Binder design against Yersinia pestis orotate phosphoribosyltransferase

The target is orotate phosphoribosyltransferase from Yersinia pestis bv. Antiqua.

Target sequence: MKAYQREFIEFALNKQVLKFGEFTLKSGRISPYFFNAGLFNTGLDLAKLGRFYAAALMDCGVEFDLLFGPAYKGIPIATTTAVALAEHHERDVPYCFNRKEAKTHGEGGNLVGSPLQGRVMLVDDVITAGTAIRESMEIINAQGATLAGVMISLDRQERGRGEISAIQEVERDYHCKVIAIVTLNDVIRYLEDKPEMAEHLVAVRQYREQYGVTL

Starting minibinder sequence: SDYSSDELQARMMAKLRLLQSGRLSREESRAVIREALVDLRAFMQQGIEAPDAGNDEDEAYFLNQFLAGLRAFMEANGLPEEEALFYAVIGR

This is the structural model for those sequences.
Amino acid sequence: MKAYQREFIEFALNKQVLKFGEFTLKSGRISPYFFNAGLFNTGLDLAKLGRFYAAALMDCGVEFDLLFGPAYKGIPIATTTAVALAEHHERDVPYCFNRKEAKTHGEGGNLVGSPLQGRVMLVDDVITAGTAIRESMEIINAQGATLAGVMISLDRQERGRGEISAIQEVERDYHCKVIAIVTLNDVIRYLEDKPEMAEHLVAVRQYREQYGVTL
Amino acid sequence: SDYSSDELQARMMAKLRLLQSGRLSREESRAVIREALVDLRAFMQQGIEAPDAGNDEDEAYFLNQFLAGLRAFMEANGLPEEEALFYAVIGR
């Protein structure tokens, strides 16, 4: 596990974005952990988050020309990531985002920032369902650009209704890589070094055994 | 269910607010709880069927707030029959 990944987990715990306990999911699964990126909510939080996204992007080996942040949660993430790439990695990456207008008109048509061109890194907080990705792909394709990959905060590595995760479905369906700052396996590695969190480690390992994806 | 996730969330929260208002009789509260449990079952069935197993962070946050509020209300008002139905719906 890389230093920035450990630091991100500590940052998420400190902000209570990542919590351990017993959390009922919509499916009835009882998760031993909860992740709510909405609690990254100050200027310093955003600046740190951008640095973590930038570190992960520099580490991932996926080439891209532009960051795209879909409205609304992707917008602050794409912009702070662009700033961090420029300031900390000397990589001045163009960014673009969409406006969320009334769906009856302006859908996919109101873009802000640089022209949406080239190999696009789609940036969002998490992937929960394919609908948001599909909408972003319509925008990207309409501009003649291509999807390079998707960058998110956390990959739960958890199967959906079948044998694979929603993230694995996106990778299959769009022939792209989904990059996460951390995965559930990284959270487990973090907990292994924290004797005071041993009960949480047991619970998360059991949860992964029951609902985790392979590969 | 014919309701979207957002519609089910709005329905469930409205019922919890009504319960917490202090305006309902005991029997009215029991009826509203049972209606809320129908909505909760439909909401959770959407999660069972979802590709991500219903672990959307906004929906999970909503769900845990709703469950805590409804449980607290039933405990405070001594509603063991509705409590039993509640635990049956969430699989506990």

All structures and effects on binding described here are computational predictions, not measurements.

The replacement I48M is predicted to be neutral. Binder residue 48, in helix 2, rests against target S27 as either isoleucine or methionine, so both hydrophobic shapes seem to serve. The starting design remains the parent sequence, the one on which new replacements are made.

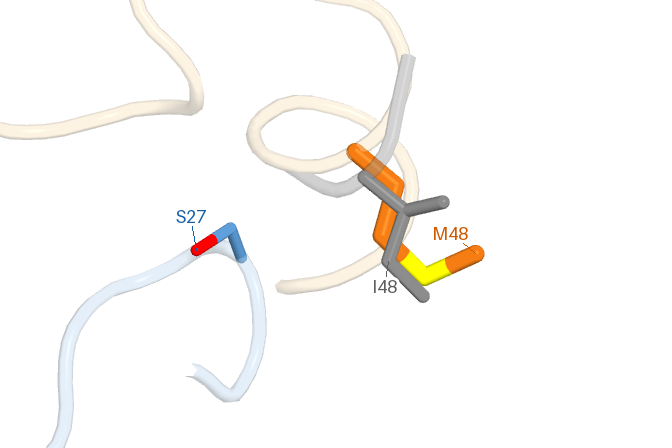
I48M beside target S27, with the old side chain in gray, the new one in orange and the target in blue. Throughout, dashed lines are the polar contacts of just the one model drawn; the text goes by what most predictions agree on, which may be fewer bonds.

A50I is predicted to bind worse. The binder's loop alanine only grazes target R161, and isoleucine finds no lasting contact, although binder P51 now lies against R161. The added bulk may shift the loop without gaining a partner of its own.

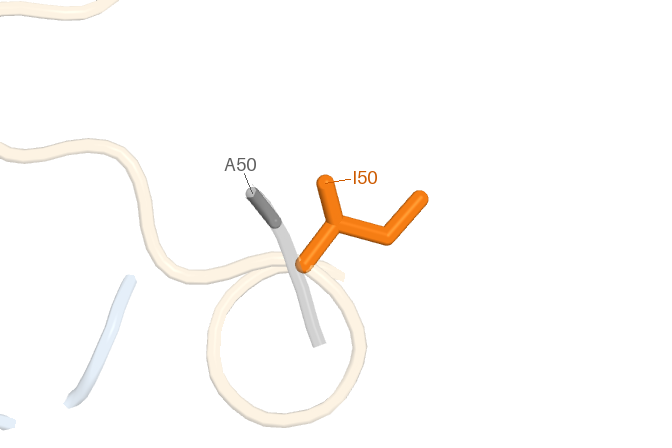
A50I, with no target residue near enough to be drawn.

For F43M, in helix 2, the predicted effect is negative. Methionine still lies against target K26, as phenylalanine does, but binder Q46 loses its hydrogen bond to that lysine. A rigid ring may hold the long lysine side chain in place better than a flexible chain can.

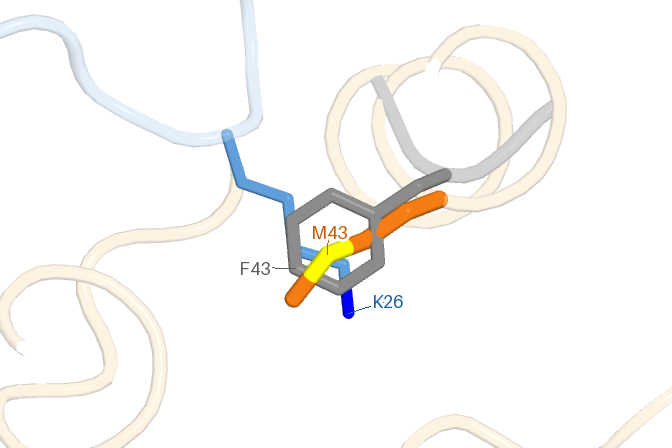
F43M and target K26.

E57R scores far below the parent sequence. The glutamate, in helix 3, sits against target N36, A37 and V126, hydrogen-bonds to the A37 backbone and forms a salt bridge with K73, though it lies close to the like-charged D125. Arginine loses these interactions and puts a positive charge near target K73. Binder I48 and A53 also lose their contacts, while P51 meets target R161. Repulsion and extra length plausibly disturb the whole region.

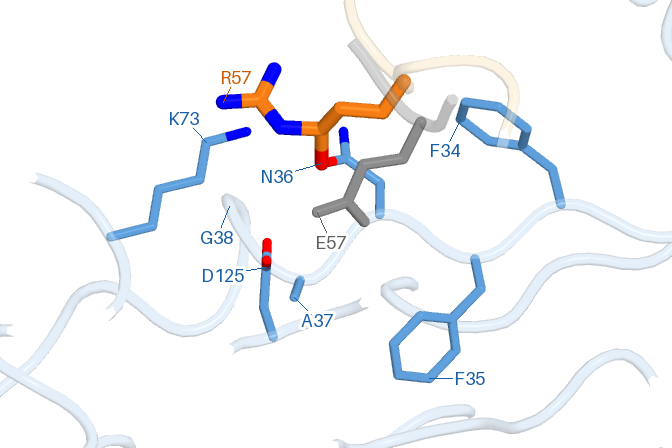
E57R among target F34, F35, N36, A37, G38, K73 and D125.

S5N, in helix 1, is predicted to bind more weakly. Serine and asparagine both hydrogen-bond to target K26, while farther away binder D52 loses touch with target T128. The local contacts do not explain the result.

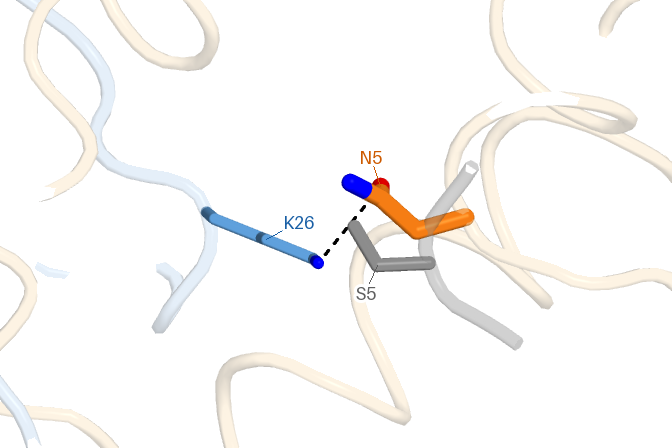
S5N and target K26.

The loop replacement A53Q is predicted to be deleterious. Alanine lies against target G160, and its backbone hydrogen-bonds to target S27. Glutamine keeps neither contact and only brushes target T128 and A129. Binder I48 also leaves S27, while P51 reaches target R161. The larger side chain probably forces the loop into another position.

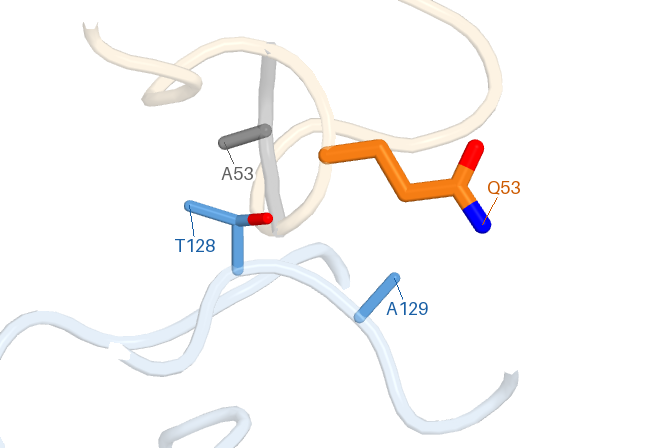
A53Q near target T128 and A129, with the old binder laid onto the new pose.

The double replacement F43Y/A53G scores about level with the parent sequence. Tyrosine preserves the ring against target K26, and glycine keeps the backbone hydrogen bond to target S27 while giving up the G160 contact. Binder E57 loses its bond to the target A37 backbone. The pair is not carried forward here.

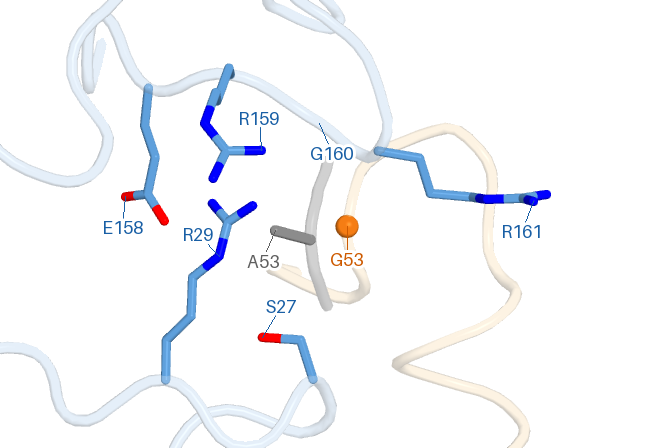
A53G with target S27, R29 and E158 to R161.

E57Q is predicted to bind better and becomes the parent sequence. Glutamine gives up the salt bridge with target K73 and the other close contacts of glutamate, and only lightly touches target F34, F35 and T128. The gain may instead come from removing a negative charge beside target D125. With K73 and D125 both nearby, either charge meets a repelling neighbor, which would also fit the arginine result.

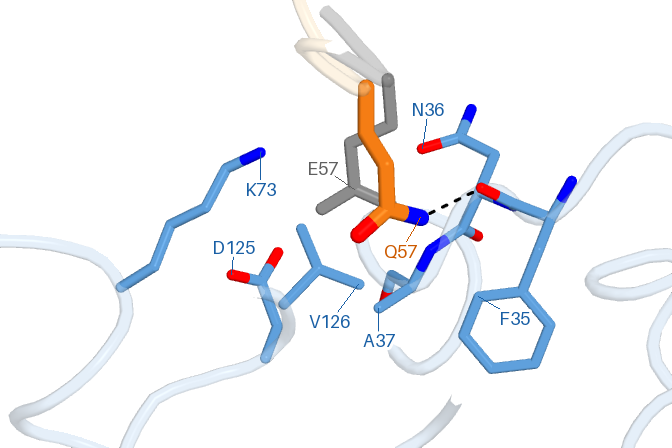
E57Q among target F35, N36, A37, K73, D125 and V126.

G54S scores below this new parent sequence. The loop glycine skims target L25, K26 and S27, whereas serine sits loosely by target I127 and R156. Binder I48 and A53 lose their contacts and P51 meets target R161, much as with A53Q. The loop may need the small size or backbone freedom of glycine.

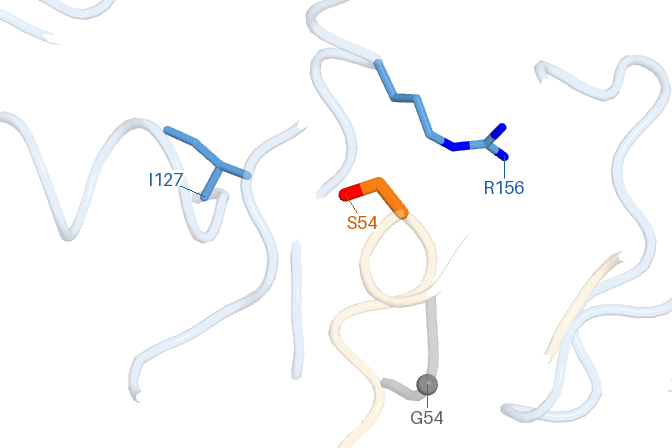
G54S near target I127 and R156, with the old binder laid onto the new pose.

E59F/Y61W, in helix 3, is predicted to bind far worse. In the parent sequence, binder E59 lies along target K26 and forms a salt bridge with it, while binder Y61 rests on target F34 and N36. The new design has no reliably predicted binding arrangement. Lost charge pairing, crowding by tryptophan or both could be responsible.

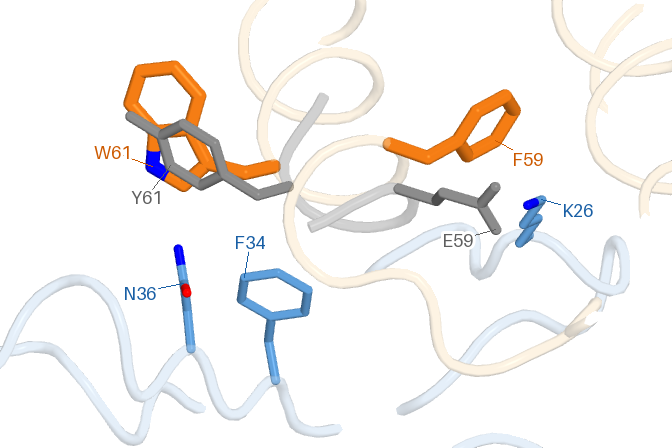
E59F/Y61W with target K26, F34 and N36.

The predicted effect of I90T, in helix 4, is negligible. Isoleucine scarcely reaches target G28, and threonine has no persistent contact. Binder R92 gains a salt bridge with target E22, but the design is not kept.

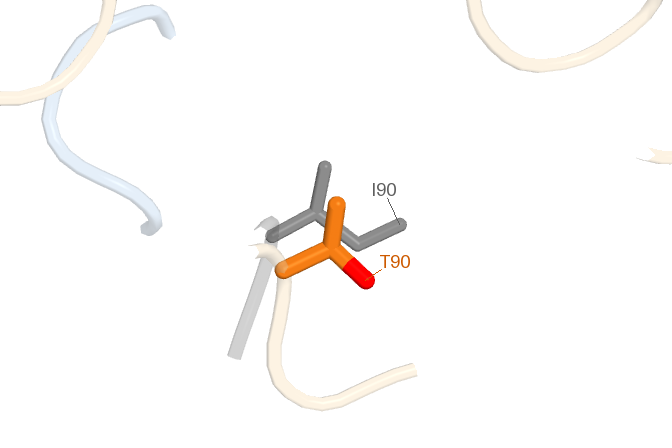
I90T, with no target residue within drawing range.

F43Y/A53G, now made alongside Q57, is predicted to bind more tightly and becomes the parent sequence. Again binder Y43 lies against target K26, and G53 keeps the backbone bond to target S27 without touching G160. This time binder Q57 also settles against target F34. Neither replacement can be credited alone, but the comparison shows that the same pair can fare differently when another interface residue has changed.

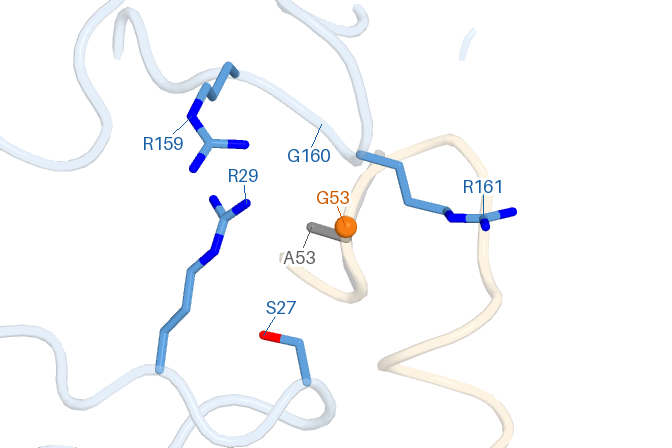
A53G with target S27, R29, R159, G160 and R161.

L19V, in helix 1, leaves predicted binding essentially unchanged and is not adopted. Neither side chain makes a sustained contact with the target, and the loss of binder D52's contact with target T128 has no evident cost.

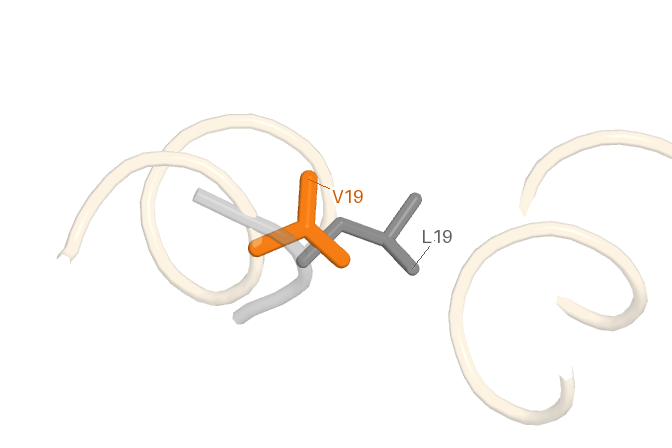
L19V, with no target residue close enough to show.

The design with Y61L is predicted to bind more weakly. Tyrosine spans target F34 and N36, but leucine reaches only F34. Binder Q57 loses contact with target R156, and a new salt bridge from binder R92 to target E22 does not compensate. The broad aromatic ring probably covers this patch better.

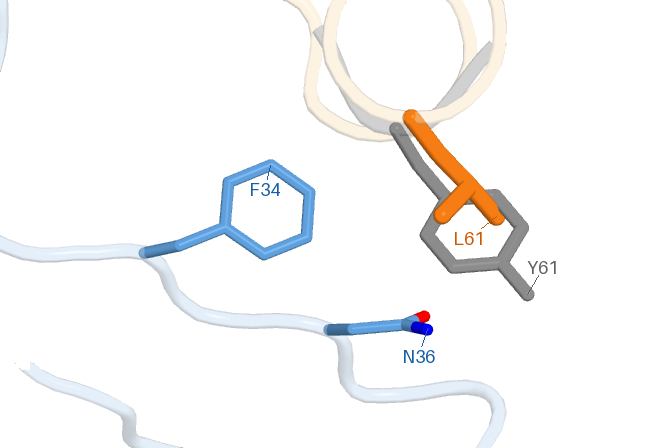
Y61L with target F34 and N36.

A50L has a negative predicted effect. Alanine just reaches target R161, and leucine makes only glancing contacts with target K26, G160 and R161. Binder N55 gains contact with target R156, and Q57 trades target F34 for N36 and a bond to the A37 backbone. However, binder I48 leaves target S27, and P51 loses its backbone hydrogen bond with R161. As with isoleucine, bulk here seems to unsettle the loop.

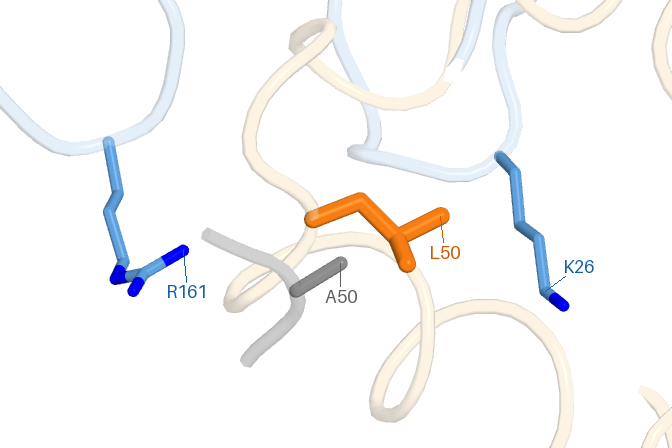
A50L near target K26 and R161.

A60V, in helix 3, is predicted to be beneficial and becomes the parent sequence. Alanine touches only target F34, whereas valine reaches both L25 and F34, probably filling the hydrophobic space between them. The polar contacts also rearrange. Binder N55 now lies against and hydrogen-bonds to target R156, while binder D56 loses its bond to target T128. Binder Q57 leaves R156 and moves its hydrogen bond from the target F35 backbone to that of A37.

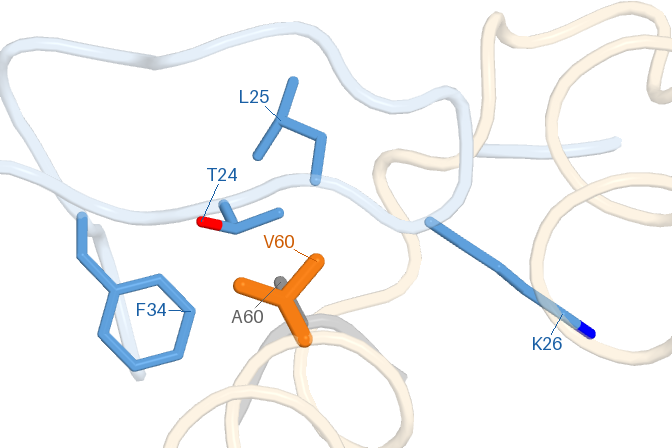
A60V with target T24, L25, K26 and F34.

G54N is predicted to bind worse. In this parent sequence, the glycine forms a backbone-to-backbone hydrogen bond with target K26. Asparagine loses it and only skirts target L25 and K26, and binder N55 loses its bond to target E158. As with serine, a side chain here appears to hinder the loop's close approach.

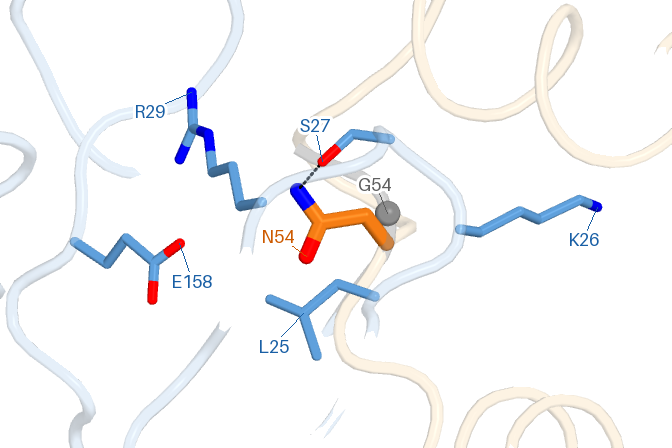
G54N with target L25, K26, S27, R29 and E158.

The best design overall is F43Y/A53G/E57Q/A60V, which has a confidently modelled interface and is predicted to bind far better than the starting design.

Final sequence: SDYSSDELQARMMAKLRLLQSGRLSREESRAVIREALVDLRAYMQQGIEAPDGGNDQDEVYFLNQFLAGLRAFMEANGLPEEEALFYAVIGR

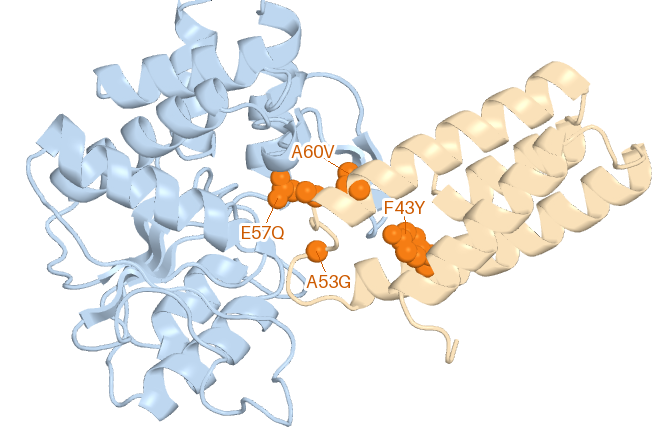
The final complex, with the target in pale blue, the binder in pale orange and the side chains that differ from the start as orange spheres.

The predictions favor a binder that surrounds target K26, with an aromatic ring at binder position 43, a glutamate at 59 and hydrogen bonds from S5 and Q46. They favor small residues in the binder loop: alanine at 50, alanine or glycine at 53 and glycine at 54, with the backbones of the last two bonding to target S27 and K26.

In helix 3, they favor a neutral glutamine at 57, which in the final model hydrogen-bonds to target D125 and the A37 backbone while binder D58 pairs with target K73. Valine at 60 covers target L25 and F34, and tyrosine at 61 also rests on F34. Binder N55 bonds to target R156 and E158, and L63, N64 and L67 line target F23 and T24, although none of these four is varied.

The changes to avoid, by these predictions, are larger side chains at 50, 53 or 54, arginine at 57, asparagine at 5, methionine at 43, leucine at 61 and the combination E59F/Y61W.